Interviewer: The target is a cysteinyl-tRNA ligase anticodon binding domain-containing protein from Pseudomonadota: MGLLTVNPDEYLQEVSQGLAVAEIDQLITARNAARTQKNWAEADRIRDVLQAQGVVLEDSATGTSWRRG

The starting binder is a nanobody: QVQLVESGGGSVQAGGSLRLSCAASGYTIDKLIVAWFRQAPGKGDERVAVIFPGVGVTNYADSVKGRFTISQDNAKNTVYLQMNSLKPEDTALYYCASLRLLARTGGYDNWGQGTQVTVSS

In silico complex, binder last:
């Protein structure tokens, strides 16, 4: 049996795919702070940044979650 | 077309400091998400630091938190990585990459060629 390895090009490309989970979480925290301060323009700007990078926010009564879109 | 050119690499003893520069042209950095990556021998690429223009958010890898600081100077169209308290395990090729802040490009779409940092014990 030969060794099956992950395609090196595909593996390296995963590292370059945009925002990391920790970065998304920090942006959501910054958006929550903006909303608490009633800085709605900044909150909307942060949502627009996330959405442009393929991150869709889902607001609910219990908080904000996200998924890649 | 965005172009990124790194400078400031070199050799330093453990405990020393270096400041890397990522000079951008063809686009203004206040509309770019800029990250520093590093590639050490035998390891995959690691995103070391990222800065989001306008929102005041930065993020760091746990391995460098408290020692490295990313910053930007809009007048010089340049992003910096200040590296303090350097360790031999920080030895790597350091390179910057950018994403356009408000455009979907499928990931970092502009990459610098890198600058070598070597930390000796």
């Amino acid at each position: 049996m030969g060794l099956l390895t992950v395609n090196p090009d595909e593996y390296l490309q995963e590292v370059s795919q945009g925002l990391a989970v920790a970065e998304i979480d920090q942006l959501i925290t910054a958006r929550n702070a903006a909303r608490t301060q009633k800085n709605w323009a900044e909150a909307d700007r942060i949502r627009d940044v996330l959405q442009a990078q393929g991150v869709v926010l889902e607001d609910s009564a219990t908080g904000t979650s996200w998924r890649r879109g | 077309q965005v172009q990124l050119v790194e400078s400031g690499g070199g050799s330093v003893q453990a405990g020393g400091s270096l400041r890397l520069s990522c000079a951008a042209s063809g686009y203004t950095i206040d509309k770019l998400i800029v990250a520093w990556f590093r590639q050490a021998p035998g390891k995959g690429d690691e995103r070391v630091a990222v800065i989001f223009p306008g929102v005041g958010v930065t993020n760091y890898a746990d391995s460098v938190k408290g020692r490295f600081t990313i910053s930007q100077d809009n007048a010089k169209n340049t992003v910096y990585l200040q590296m303090n308290s350097l360790k031999p395990e920080d030895t790597a090729l350091y390179y910057c990459a950018s994403l356009r802040l408000l455009a979907r490009t499928g990931g970092y779409d502009n990459w610098g060629q890198g600058t070598q940092v070597t930390v000796s014990s």

Where do they meet?

Designer: On a mostly helical surface that includes target Leu19, Glu23, Gln26 and Leu27, and a second stretch from Arg45 to Gln53. Numbering is sequential along each chain, not by an antibody scheme. All structures and binding changes here are computed predictions, not observations.

Interviewer: The first mutant combines I33L, L99S and Y108K. What do those positions touch?

Designer: Binder Ile33, in CDR1, rests against target Gln53, while Leu99 and Tyr108, in CDR3, meet target Gly18. Predicted affinity decreases sharply. The mutant has no reliable placement, so contacts cannot explain the loss. The starting design remains the baseline.

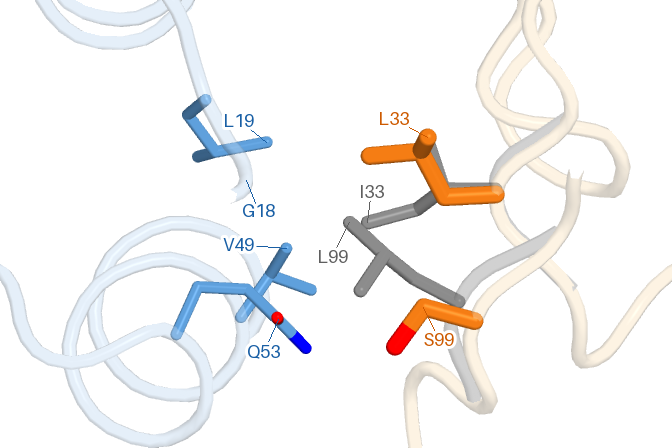
I33L and L99S overlaid on the baseline pose near target Gly18 and Gln53, with old side chains gray, new ones orange and target residues blue. Here and below, any dashes link polar atoms that lie close in one sampled model; the description keeps to bonds found in a majority of the models.

Interviewer: What about L99K alone, replacing the leucine against target Gly18?

Designer: Predicted affinity increases. Binder Lys99 hydrogen-bonds to target Gln53, probably because its long side chain can bring a donor to that amide. Contacts also change in CDR2, where Asn59 moves its hydrogen bond from target Gln26 to Glu23. L99K enters the baseline.

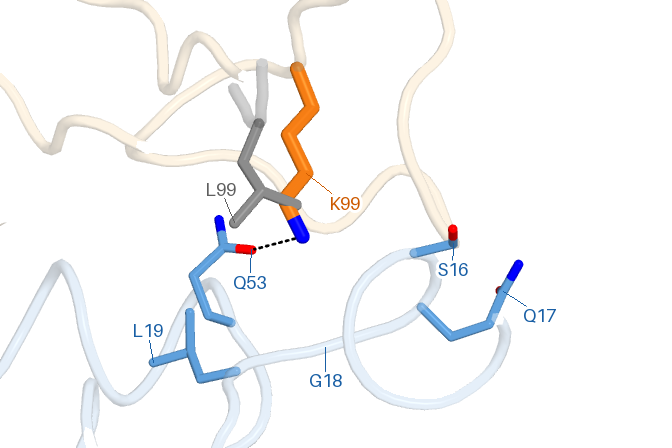
L99K with target Gly18, Leu19 and Gln53.

Interviewer: Next come G54Q, K99Q and Y108N.

Designer: Binder Gly54 grazes target Arg45, Lys99 bonds to target Gln53, and Tyr108 now brushes target Val15 and Ser16. There is a large decrease in predicted affinity, with no dependable pose. Losing the lysine's bond may contribute, but the three effects cannot be separated.

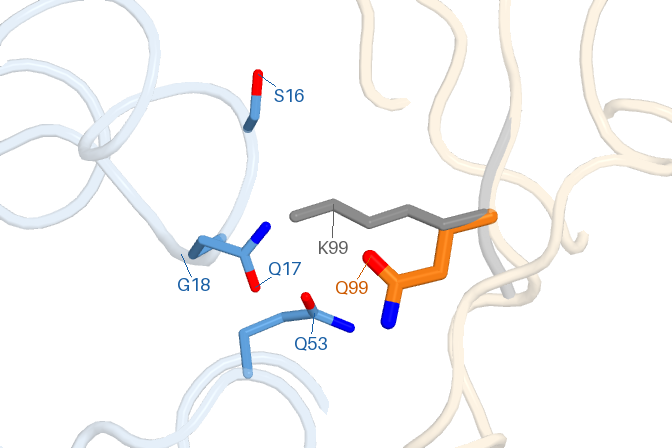
K99Q overlaid on the baseline pose near target Gly18 and Gln53.

Interviewer: And L101S, R104S and G107K, all in CDR3?

Designer: Binder Leu101 contacts target Val49 and bonds through its backbone to target Gln53. Arg104 skims target Ala52 and Gly69, and Gly107 skims target Ser16 and Gln17. Predicted affinity is essentially unchanged. Binder Ser101 keeps both contacts, suggesting that leucine is dispensable there. The baseline stays.

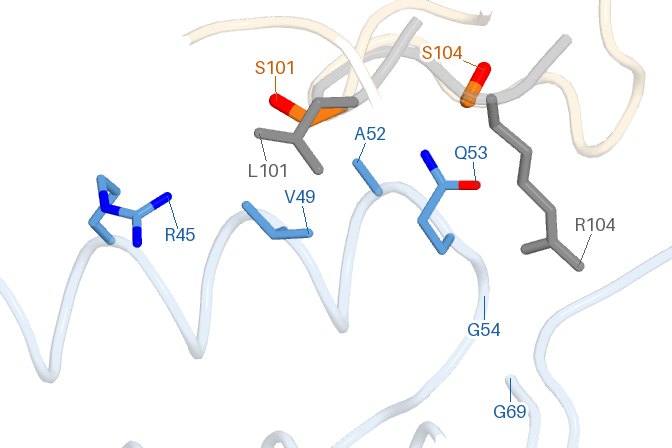
L101S and R104S with target Val49, Ala52 and Gln53.

Interviewer: How about L101E with G106P and D109E?

Designer: Binder Leu101 has those same contacts, Gly106 lightly meets target Gln17, and Asp109 has no steady partner. This mutant increases predicted affinity. Binder Glu101 retains the leucine's contacts and adds a salt bridge to target Arg45, a plausible source of the gain, though not isolated. Binder Pro106 and Glu109 make no lasting contact, and a backbone bond to target Gln53 passes from binder Arg100 to Ala103. All three substitutions carry forward.

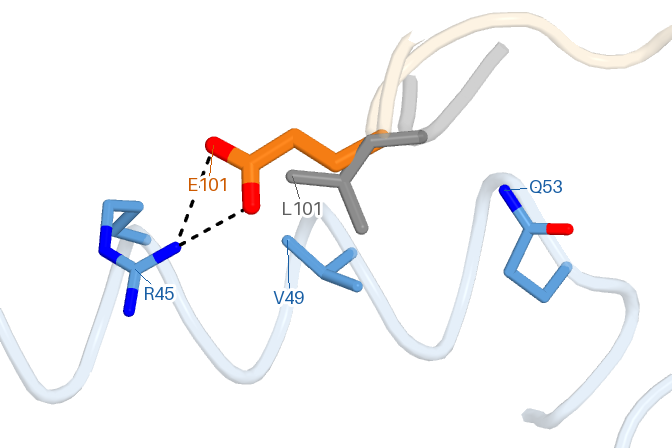
L101E with target Arg45, Val49 and Gln53.

Interviewer: What happens with P53E, T58D and L102W?

Designer: Binder Pro53 grazes target Arg45, the Thr58 backbone bonds to target Gln26, and Leu102 lies against target Asp48 and Val49. Predicted affinity decreases. Binder Trp102 trades target Val49 for Ala52, binder Asp58 lacks the backbone bond, and binder Phe52 leaves its usual partners. The bulky tryptophan or the added charges may disturb the fit.

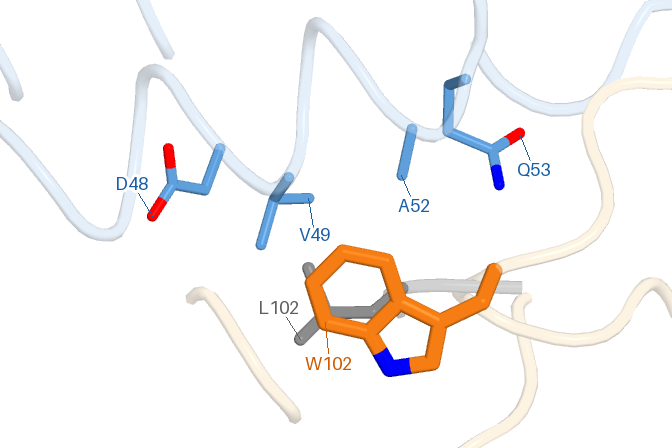
L102W with target Asp48, Val49 and Ala52.

Interviewer: Then F52G, in CDR2, where the ring covers target Leu19, Glu23 and Leu27?

Designer: Predicted affinity decreases greatly. Glycine scarcely reaches target Leu19, and the binder shifts. The ring probably anchors the interface by burying the two target leucines, which glycine has no side chain to do.

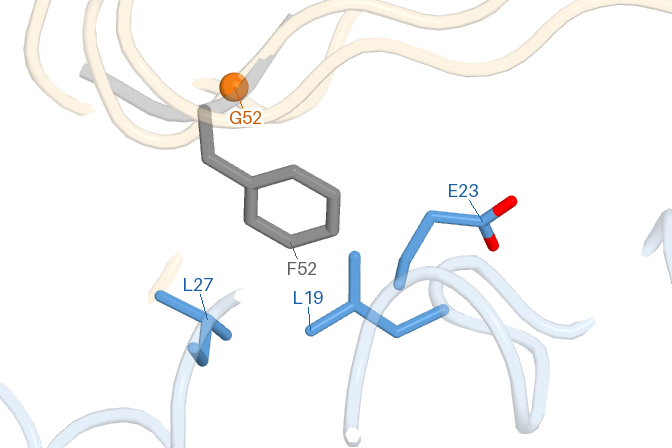
F52G with target Leu19, Glu23 and Leu27.

Interviewer: Suppose it is F52M, together with K99S and A103D.

Designer: Binder Phe52 covers that patch, while Lys99 and the Ala103 backbone both bond to target Gln53. The result is a steep decrease in predicted affinity. Methionine keeps the ring's partners, but both hydrogen bonds disappear. That may explain the loss, although methionine could also fill the patch less well.

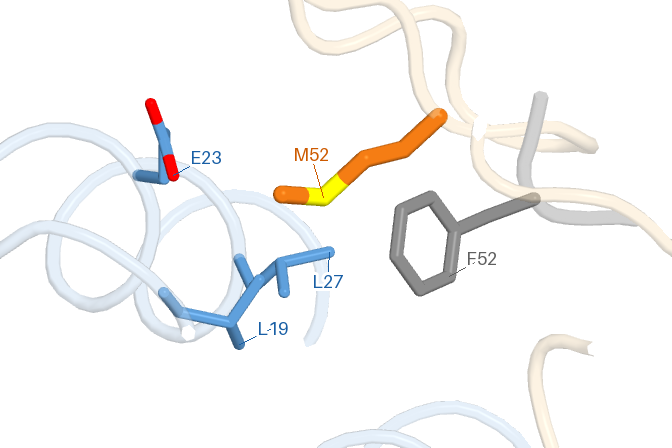
F52M with target Leu19, Glu23 and Leu27.

Interviewer: V57Y replaces a CDR2 valine that sits against target Gln26 and Leu27. How does it fare?

Designer: Predicted affinity decreases sharply, and the binder's position becomes uncertain. A reasonable inference is that tyrosine is too large for a space that suits valine.

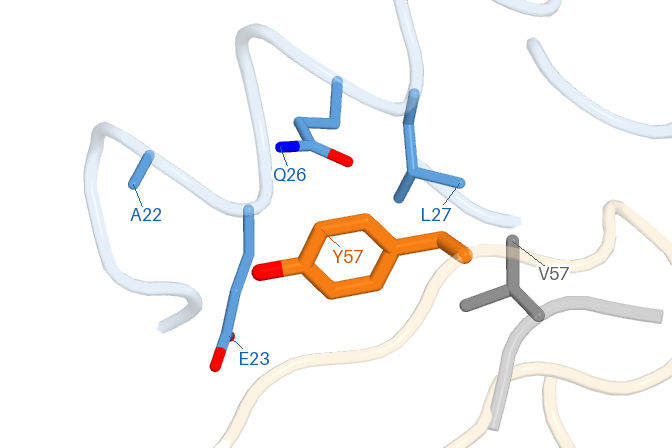
V57Y with target Glu23, Gln26 and Leu27.

Interviewer: What about F52N, V57F and T58Y together?

Designer: Binder Phe52 and Val57 share the patch around target Leu27, beside the Thr58 backbone bond to target Gln26. Predicted affinity decreases by a wide margin. Binder Phe57 spreads over target Leu19, Glu23, Gln26 and Leu27, and Tyr58 keeps the backbone bond, but Asn52 loses steady contact. A ring at 57 apparently cannot stand in for one at 52.

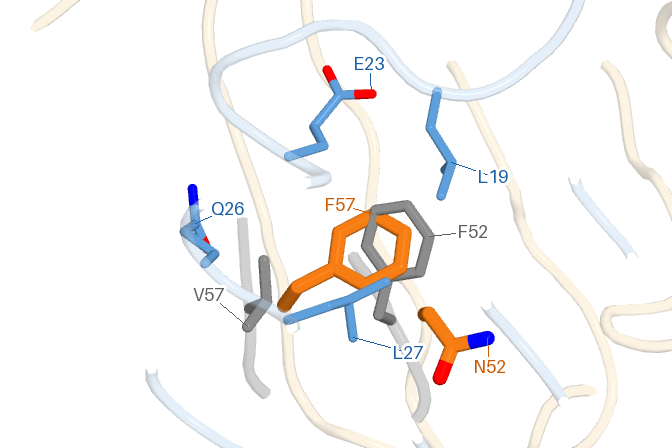
V57F and F52N with target Leu19, Glu23, Gln26 and Leu27.

Interviewer: The next mutant has I33V, G54P and T58P.

Designer: Binder Ile33 meets target Gln53, Gly54 brushes target Arg45, and Thr58 bonds to target Gln26. A large decrease in predicted affinity follows, without a trustworthy pose. Proline restricts the backbone and lacks an amide hydrogen, so two could distort CDR2. Shortening the isoleucine may also matter.

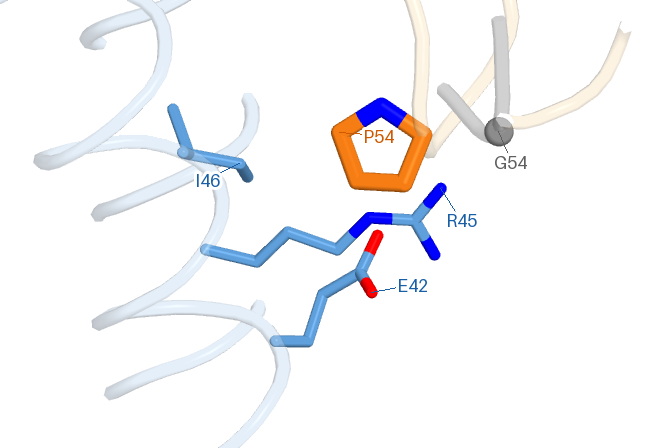
G54P with target Glu42, Arg45 and Ile46.

Interviewer: And V55T, R100D and A103S?

Designer: Binder Val55 contacts target Ala30 and Ile46. Binder Arg100 only grazes target Gln53, to which the Ala103 backbone bonds. Here predicted affinity increases. Binder Thr55, similar in shape to valine, keeps its partners and adds target Leu27, while Asp100 and Ser103 preserve the earlier contacts. Binder Phe37 gains target Leu12, and Lys99 settles against target Gln53. The fit seems closer overall, though no single substitution can take credit. All three join the baseline.

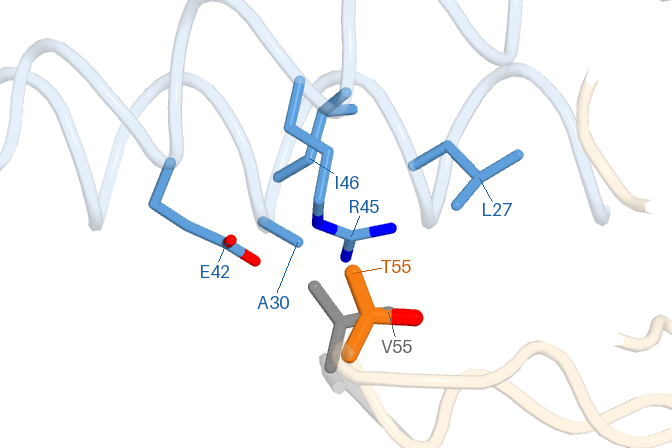
V55T with target Leu27, Ala30 and Ile46.

Interviewer: What do I33T, V57A and D100S do?

Designer: Binder Ile33 leans on target Gln53, which Asp100 just brushes, and Val57 meets target Gln26 and Leu27. Predicted affinity decreases steeply, and no clear pose emerges. Trimming two hydrophobic side chains plausibly leaves gaps at the interface.

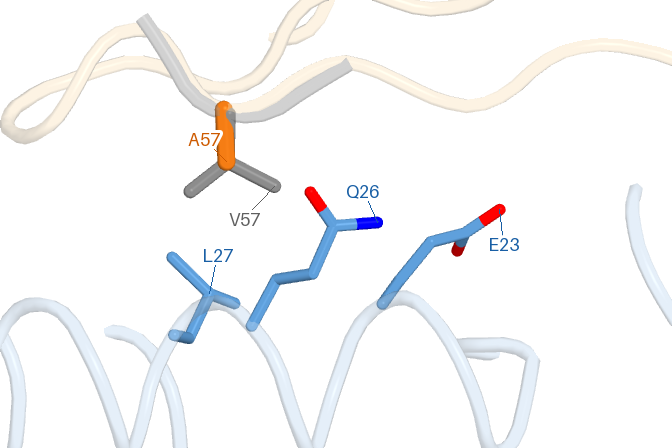
V57A overlaid on the baseline pose near target Gln26 and Leu27.

Interviewer: Now N59D, S103R and P106G.

Designer: Binder Asn59 hydrogen-bonds to target Glu23, the Ser103 backbone bonds to target Gln53, and Pro106 skims target Gln17. The combination decreases predicted affinity. Binder Asp59 puts a negative charge beside target Glu23, and Arg103 loses the backbone bond. Repulsion and lost bonding probably both contribute.

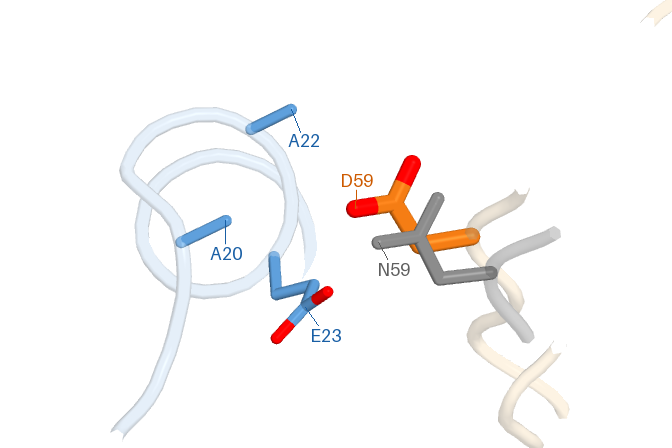
N59D with target Ala20, Ala22 and Glu23.

Interviewer: How do F52R, V57Q and G107L compare?

Designer: Binder Phe52 and Val57 flank target Leu27, while Gly107 lightly touches target Ser16 and Gln17. Predicted affinity decreases greatly, and the binder cannot be placed reliably. Charged and polar groups are likely poor cover for the target's leucine patch.

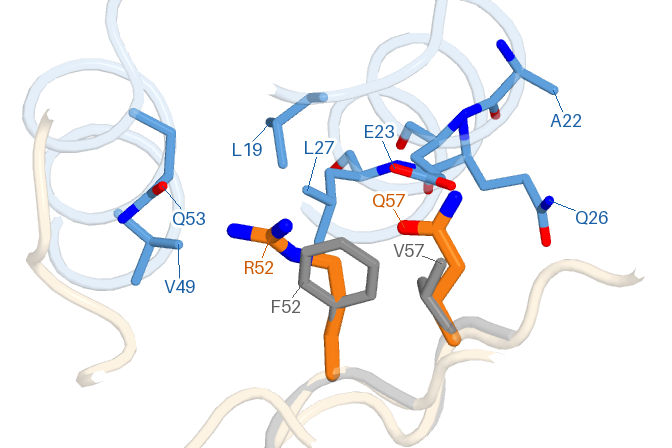
F52R and V57Q overlaid on the baseline pose near target Leu19, Glu23, Gln26 and Leu27.

Interviewer: And T58M, N59Y and Y108R?

Designer: Binder Thr58 and Asn59 bond to target Gln26 and Glu23 respectively, and Tyr108 rests on target Ser16. This brings a sharp decrease in predicted affinity. Tyrosine might crowd target Glu23, but with the pose unresolved, the cause remains open.

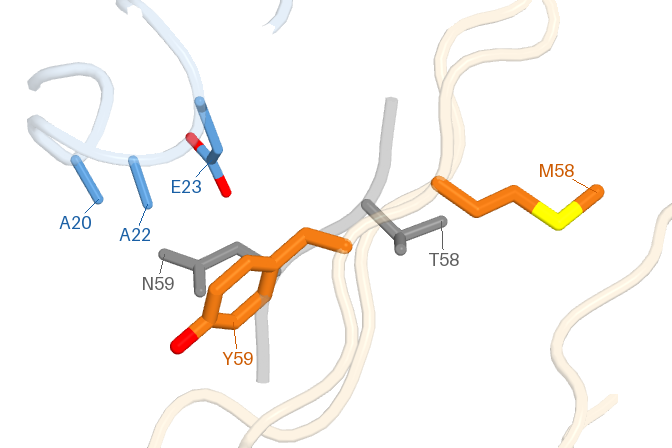
N59Y and T58M with target Ala20, Ala22 and Glu23.

Interviewer: What does I33L do by itself, at the contact with target Gln53?

Designer: Predicted affinity decreases greatly. Binder Leu33 finds no steady partner, the pose moves, and binder Lys99 loses its bond to target Gln53. Leucine and isoleucine are the same size, so the position of the branch appears to matter. This substitution might also account for the first mutant's loss.

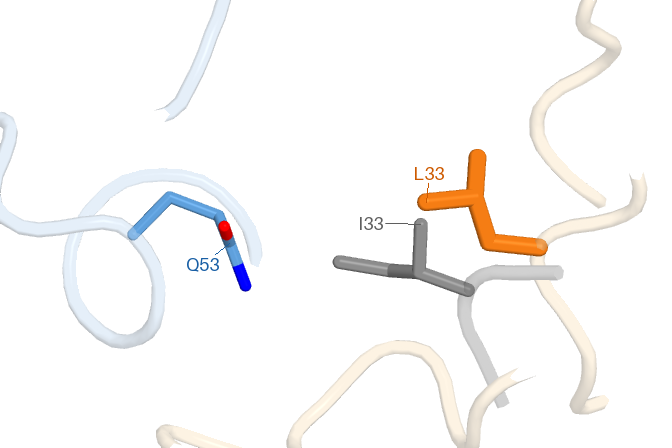
I33L with target Gln53.

Interviewer: Then I33K, F52G and R104T?

Designer: Binder Ile33 contacts target Gln53, Phe52 covers the target's leucine patch, and Arg104 lies against target Ala52. The decrease in predicted affinity is large, with no credible pose. F52G alone is already very costly, so this says little about the other two.

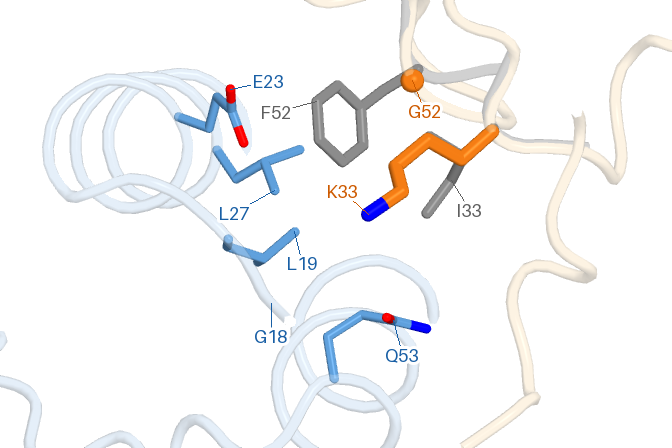
F52G and I33K overlaid on the baseline pose near target Leu19, Leu27 and Gln53.

Interviewer: Which design comes out best overall?

Designer: The one carrying V55T, L99K, R100D, L101E, A103S, G106P and D109E. Its modelled interface is confident, and predicted affinity increases greatly over the start.

Its sequence is: QVQLVESGGGSVQAGGSLRLSCAASGYTIDKLIVAWFRQAPGKGDERVAVIFPGTGVTNYADSVKGRFTISQDNAKNTVYLQMNSLKPEDTALYYCASKDELSRTPGYENWGQGTQVTVSS

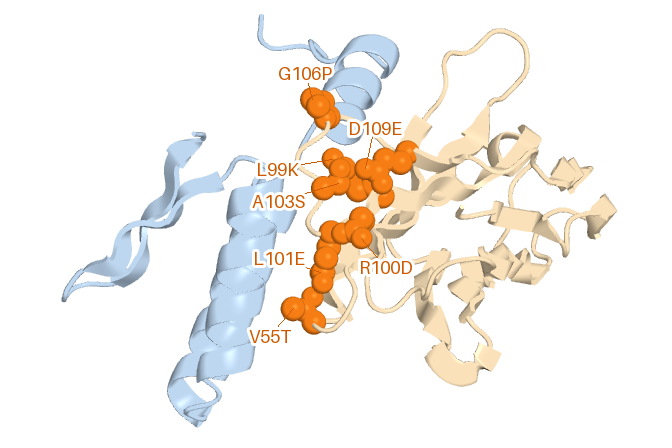
The whole final complex, with the target pale blue, the binder pale orange and side chains that differ from the start as orange spheres.

Interviewer: So what does this target want from a binder?

Designer: The predictions favor closely fitted hydrophobic cover for target Leu19 and Leu27: a phenylalanine ring at binder position 52 and a compact valine at 57, with threonine accommodated at 55. Beside that patch, they favor neutral binder Asn59 and positive Arg47 facing target Glu23, and a backbone at 58 that can bond to target Gln26.

Around target Gln53, they favor isoleucine specifically at binder position 33, a lysine donor at 99, and backbone bonds from 101 and 103. Glutamate at 101 complements target Arg45, though its benefit appears only in combination.

They disfavor removing the ring at 52, putting tyrosine at 57 or changing the branching at 33. Less certainly, since these come with other substitutions, they also argue against a smaller or polar residue at 57, an acid facing target Glu23, and new prolines in CDR2.